# A nanobody against a WYL domain protein

A tryptophan sits on a β-strand of the WYL domain-containing protein from Pleurocapsales, in a patch where valines and tyrosines mix with acidic side chains. This is the surface our nanobody is modelled against. All structures and binding outcomes here are computational estimates, and none has been measured.

Target: MSDYAPVDSKLFDRLRATATMDKECSITYKDENNEPTEIRGRIVDVYSSDNGEWCKTIDDTVIRLDRIEKFEPD

Starting nanobody, numbered sequentially along the chain: QVQLQESGGGLVQAGGSLRLSCTYSGQTLSRYSMGWFRQAPGKERETVATIRAYNGKTQYADAVKGRFTISRDNAKDTVYLEMNSLKPEDTAVYYCASIEKYAYGPTSYNWGQGTQVTVSS

A model of the two together, with the target as the first chain:
């Protein structure tokens, strides 16, 4: 699937707010097999590009926001 | 649109040192993990060293551990490779690349054009 529809602006704003507060959080996302995978870590950047909206964790892994199923800041 | 420019290569005697530089144009380096890679004639390109964007954590190929140091200066949008105790086996074209790791897919690389390092005995 090449097309991307922006996610709800509330999710984008919540992730951005969490990044500025340096808080640990739990993110559940759909992996390459569409299976839920949970990670814990700090979000360090949230941004838009030509092909989507993205969140970056402290270990430099990026997740497209439309794949995030659950987000729980501490 | 994003371009990397390597510099600092050249000819050096075994046991010598060189410092490679990689400058990012069009956007800042601060968002990207960066790496140095090399390719000798007739060989596949291999990873030499990487440095993470946020926490600055580094990794090195076994062949260069203790001799090479990768570092970055985000204020200058520059990544360096300090190469010490050079050996003829280090002779290669050295490439800089930005690295984007996805949680759910293959890693993406944006390559520079390369700089030649030649180590003579």

In the starting model, the binder's CDR3 lies along a target strand, with K101 and A103 making backbone hydrogen bonds to target V62. CDR1 reaches target D45, Y47 and K56, while binder S33 and the CDR2 backbone hydrogen-bond to target D60. Every substitution is in the binder.

## Trial 1

We begin with Y32→R, Y54→E and Y102→N. Binder Y32 grazes target K56, Y54 rests on target V44 and I58, and Y102 covers target W54 and V62.

Bearing these substitutions, the binder is predicted to bind less strongly than the starting design. It has no reliable pose, but trading two packed rings for polar groups plausibly costs hydrophobic contact.

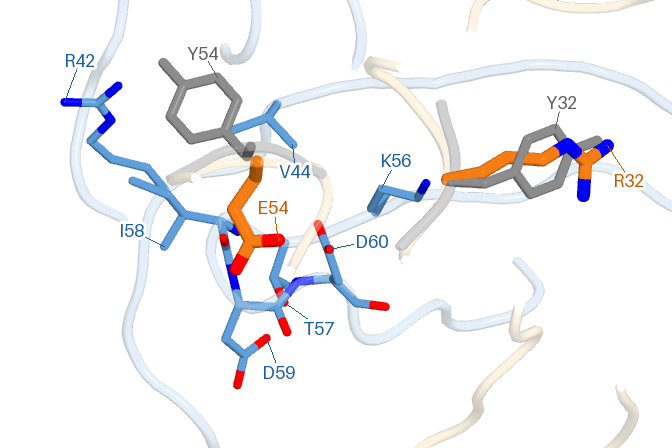
Y54→E and Y32→R laid onto the earlier pose, with old side chains gray, new ones orange and target residues, including V44, K56 and I58, blue. The close-ups each come from a single predicted structure, whose polar contacts are dashed; only those that persist from model to model count as bonds in the text.

## Trial 2

Next come R31→N, A103→P and Y104→F. Binder R31 forms a salt bridge with target D45, and A103 touches target Y29. Binder Y104 lies against target Y29, D31, E32, I63 and R67 and hydrogen-bonds to the R64 backbone.

Computed affinity decreases relative to the current lead, and the pose is uncertain. Proline has no amide hydrogen, so it may disrupt the pairing with target V62.

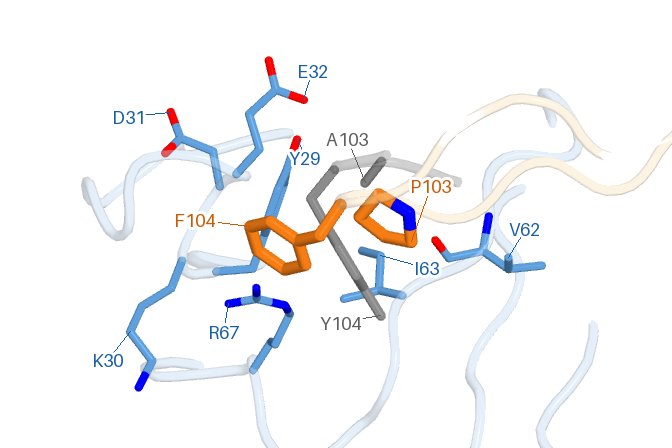
Y104→F and A103→P laid onto the earlier pose, near target Y29, V62 and R67.

## Trial 3

R31→F removes the charge facing target D45, while Y104→R replaces the ring beside target D31 and E32.

Binding drops, per the model, and no dependable pose emerges. Arginine looks a natural partner for those acids, but any attraction apparently fails to cover what the two substitutions give up.

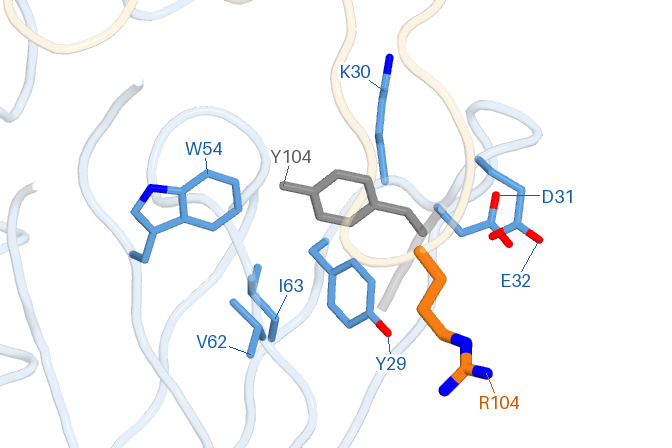
Y104→R with target Y29, D31 and E32.

## Trial 4

R31→N and Y104→F return without the proline, again altering the partners of target D45 and the R64 backbone.

Following these substitutions, the complex is predicted to be less stable, with its geometry unresolved. Proline was therefore not the only problem in trial 2; the missing charge, the missing hydroxyl or both may matter.

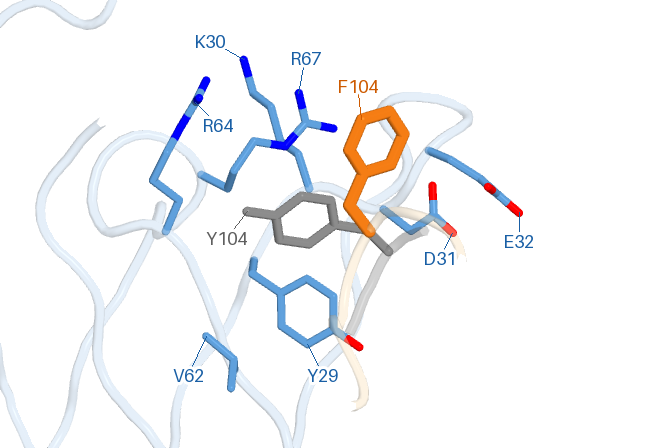
Y104→F with target Y29, R64 and R67.

## Trial 5

R31→Q neutralizes the partner of target D45, and Y102→W enlarges the ring on target W54 and V62.

This variant may well bind less tightly than the current lead, by prediction. Without a trustworthy pose, I cannot separate a lost salt bridge from crowding by the indole.

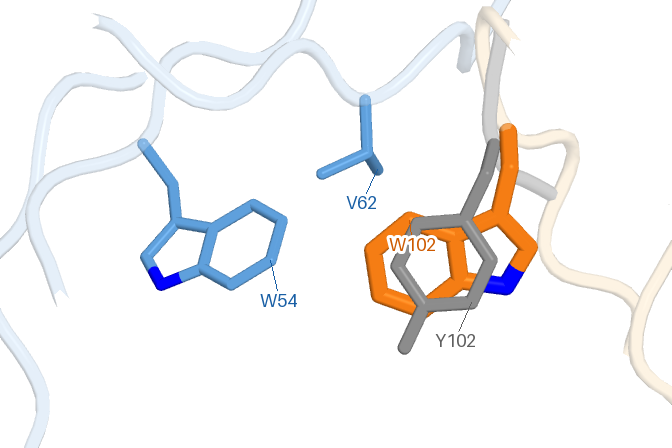
Y102→W with target W54 and V62.

## Trial 6

Y102→T shrinks the side chain on target W54 and V62, and Y104→F takes the hydroxyl off the ring near target R64.

With this pair, the binder is expected to bind less strongly and cannot be placed confidently. Binder R31 is intact, so CDR3 changes suffice for a loss, perhaps because threonine covers little of the tryptophan.

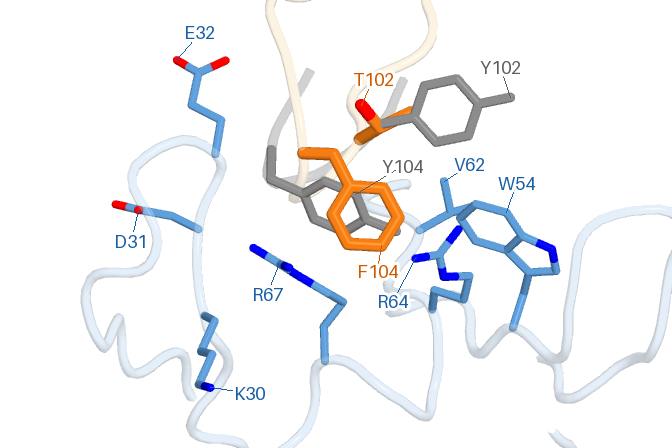
Y104→F and Y102→T with target W54, V62 and R64.

## Trial 7

R31→L and Y104→F change the partners of target D45 and Y29. They accompany A53→W, at a residue whose backbone bonds to target D60.

Predicted affinity falls below that of the current lead. The pose is unreliable, though tryptophan could be too bulky where CDR2 approaches the target so closely.

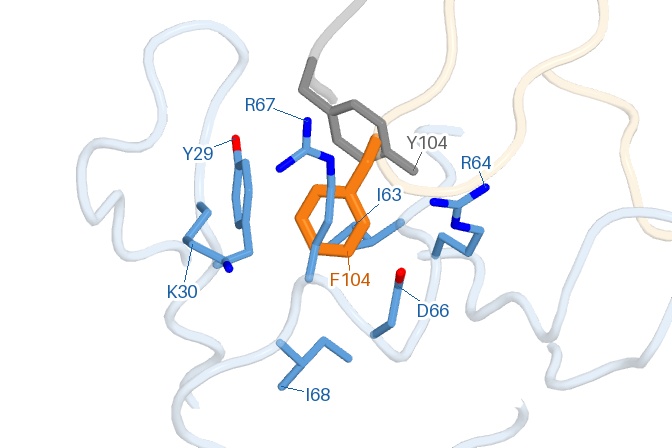
Y104→F laid onto the earlier pose, near target Y29, I63 and R67.

## Trial 8

Here R31→F, Y54→W and Y104→L alter all three loops, at their contacts with target D45, with V44 and I58, and with the Y29 patch, respectively.

Modelled binding drops. With no credible pose, there are no contacts to show which substitution is responsible.

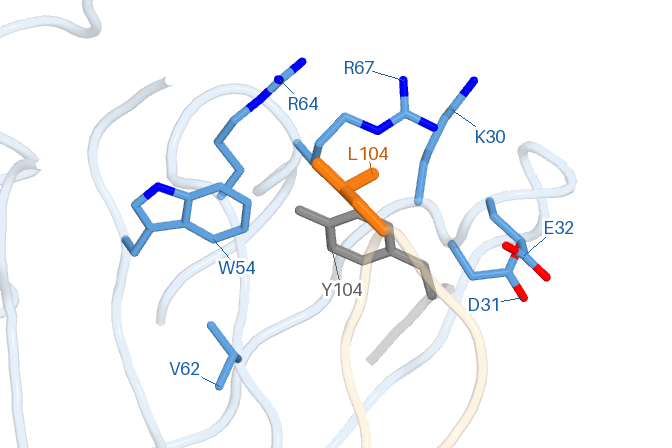
Y104→L with target D31, E32 and R67.

## Trial 9

R52→H changes a residue that brushes target D59 and D60, while A103→I and Y104→H change two that rest on target Y29.

The resulting complex is computed to be less stable, so the starting design remains the current lead. Placement is again uncertain; a branched side chain may fit poorly at binder position 103.

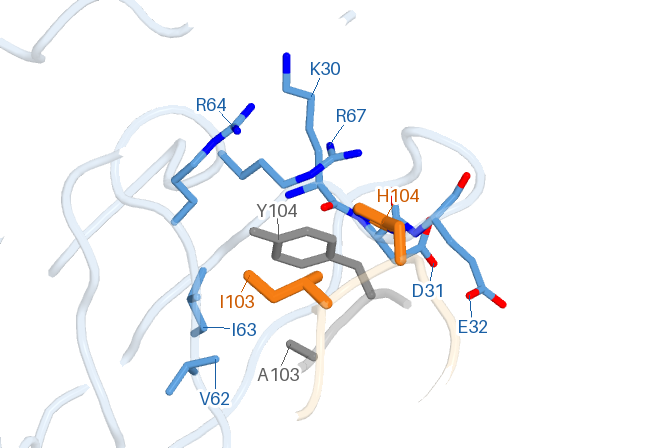
Y104→H and A103→I laid onto the earlier pose, near target V62, I63 and R67.

## Trial 10

This trial combines N55→S, K101→L and Y104→L. Binder N55 only skims target I58, K101 leans on target T61, and Y104 spans the patch around target Y29 and R67.

The prediction is that this variant may well bind more tightly, and it becomes the current lead. Binder S55 stays peripheral, while L101 lies against target D60 and keeps its backbone bond to V62. Binder L104 retains only target Y29, D31 and R67, so the tyrosine's broader contacts are dispensable here. Y104→L also appeared in trial 8, which suggests that the accompanying substitutions matter.

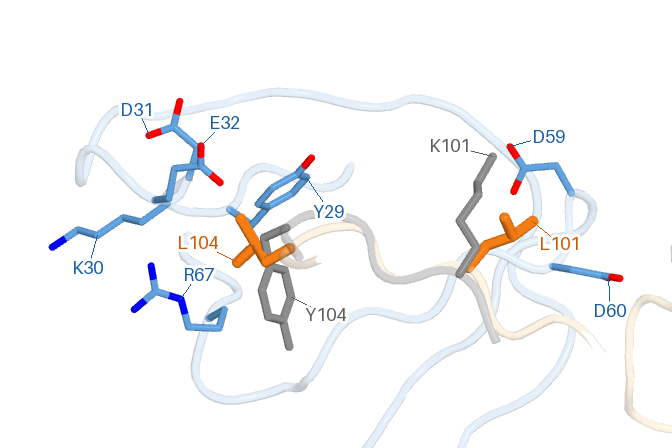
Y104→L and K101→L with target Y29, D31, D60 and R67.

## Trial 11

Now we have R31→K, Y32→L and Y54→Q. In the current lead, R31 still pairs with target D45 and Y32 grazes target D60. Binder Y54 now rests on target V44 and K56 and hydrogen-bonds to D45.

Bearing these substitutions, the binder is predicted to bind far less strongly and has no settled pose. Keeping a positive charge at position 31 is not enough, and I suspect the loss of the Y54 ring contributes.

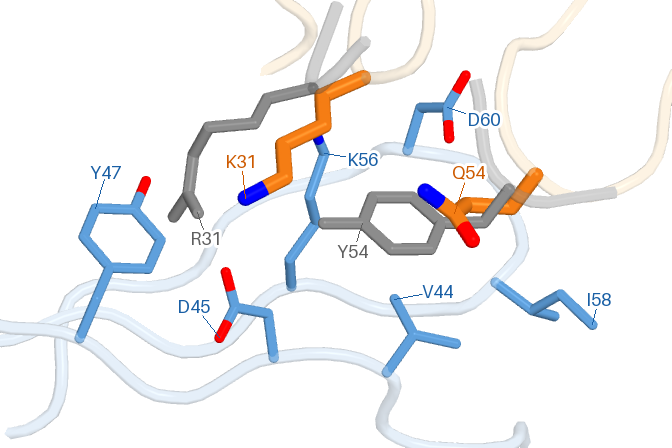
Y54→Q and R31→K with target V44, D45 and K56.

## Trial 12

Y102→I removes the ring from target W54 and V62, while L104→W puts a large one in place of the leucine on target Y29, D31 and R67.

Computed affinity decreases relative to the current lead. The new contacts are uncertain, but the site may prefer the opposite arrangement, aromatic at 102 and aliphatic at 104.

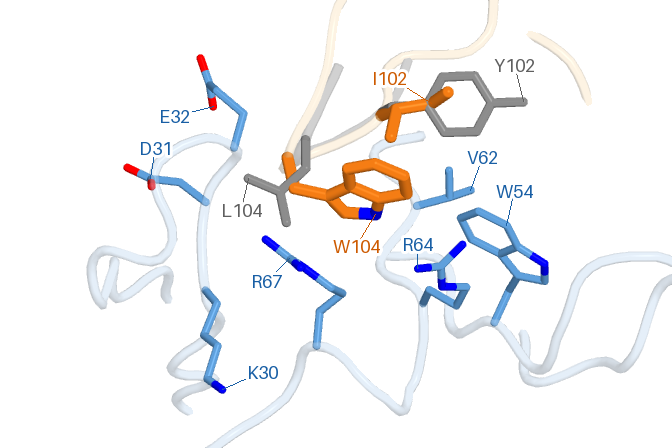
L104→W and Y102→I with target W54, V62 and R67.

## Trial 13

R52→N, A53→W and G56→N all fall in CDR2. Binder R52 bonds to the target D59 backbone and lies against D60, which the binder's A53 backbone also engages. Binder G56 makes no steady contact.

Binding drops sharply, per the model, leaving no convincing pose. Added bulk or the loss of a flexible glycine could distort the loop around target D60.

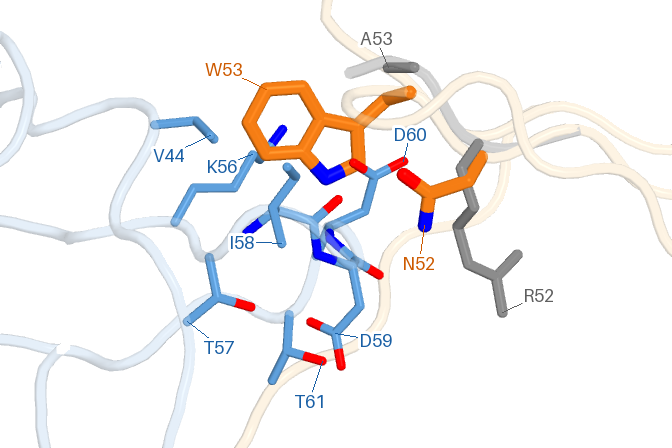
A53→W and R52→N laid onto the earlier pose, near target I58, D59 and D60.

## Trial 14

L29→V and Y32→P change two marginal CDR1 residues. Binder L29 has no lasting target contact, and Y32 just reaches target D60.

Following these substitutions, the complex is predicted to be far more stable, and both are carried forward. Binder V29 and S30 now sit against target Y47, and S30 hydrogen-bonds to target D45 and K56. Binder P32 makes only glancing contact, and R31 gives up its salt bridge. The likely explanation is a reshaped loop, perhaps stiffened by proline, although neither substitution is tested alone.

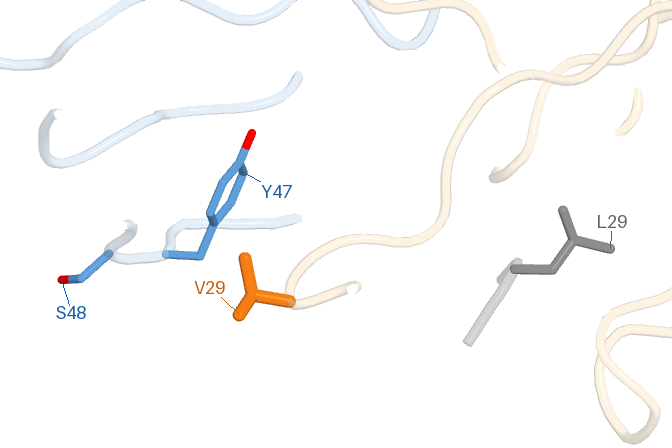
L29→V with target Y47 and S48, the old binder laid onto the new pose.

## Trial 15

E100→T, Y102→F and L104→I modify CDR3. Binder E100 now only brushes target Y47 and V62, Y102 covers target W54 and V62, and L104 meets target Y29, D31 and R67.

By the calculation, this variant may well bind more tightly, and it becomes the current lead. Binder F102 keeps the same partners, I104 adds target E32, and T100 grazes target V62. Removing a negative charge near an acidic surface could help, as could better packing.

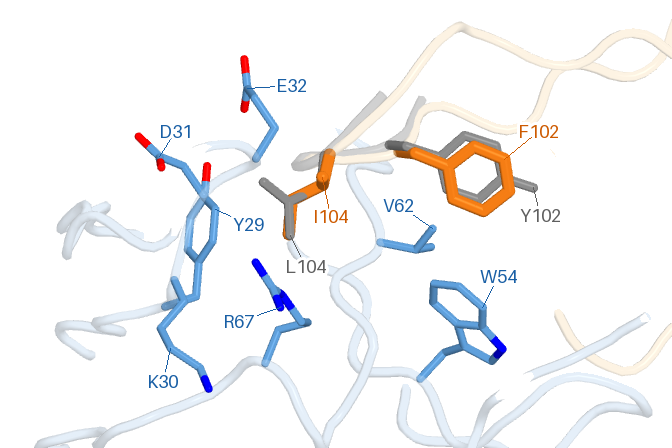
L104→I and Y102→F with target Y29, E32, W54 and V62.

## Trial 16

A103→L and I104→F enlarge two neighbours on target Y29, the second of which also touches target D31, E32 and R67.

With both, the binder is predicted to bind far less strongly, and the current lead stands. Binder L103 gains target T61 and I63 and keeps its backbone bond, while F104 loses target E32. These contacts do not explain so large a loss, though crowding is possible.

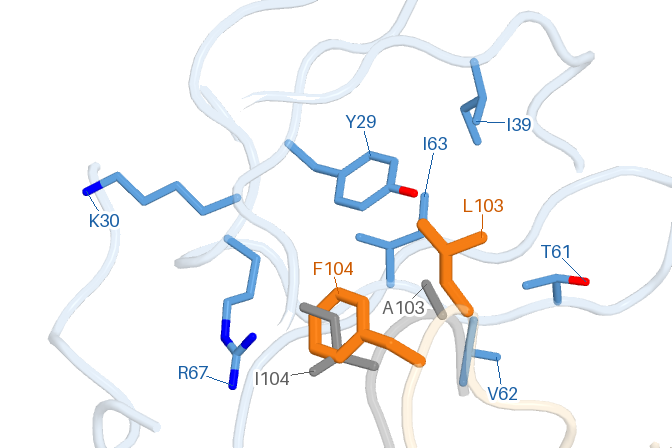
I104→F and A103→L with target Y29, T61, I63 and R67.

## What this target wants

The best design comes from trial 15. It carries L29→V, Y32→P, N55→S, E100→T, K101→L, Y102→F and Y104→I, has a confidently modelled interface, and is predicted to bind far better than the starting design.

Final nanobody: QVQLQESGGGLVQAGGSLRLSCTYSGQTVSRPSMGWFRQAPGKERETVATIRAYSGKTQYADAVKGRFTISRDNAKDTVYLEMNSLKPEDTAVYYCASITLFAIGPTSYNWGQGTQVTVSS

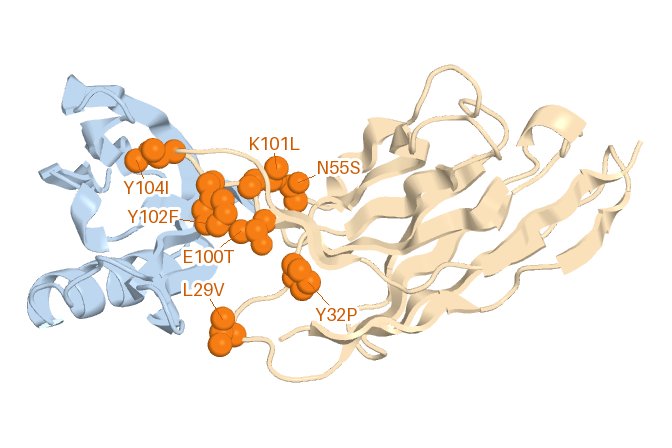
The final complex, with the target pale blue, the binder pale orange and side chains that differ from the start as orange spheres.

The predictions favor a CDR3 whose backbone pairs with target V62 through positions 101 and 103, with leucine at the first and alanine at the second. They favor a six-membered aromatic ring at 102 against target W54, and a medium aliphatic side chain at 104 against target Y29 and R67.

In CDR1, the preferred combination is V29 with P32, which appears to let binder S30 reach target D45, Y47 and K56. Binder S33, R52 and A53 gather around target D60, while binder Y54 offers a ring to target V44 and K56 and a hydrogen bond to D45.

The predictions argue against bulk at binder positions 53 and 103, tryptophan or a nonaromatic residue at 102, and phenylalanine or tryptophan at 104. Every variant replacing binder R31 or Y54 also fares worse, even though the R31 salt bridge is absent from the best design. All these substitutions come in groups, so each preference at a single position remains an inference.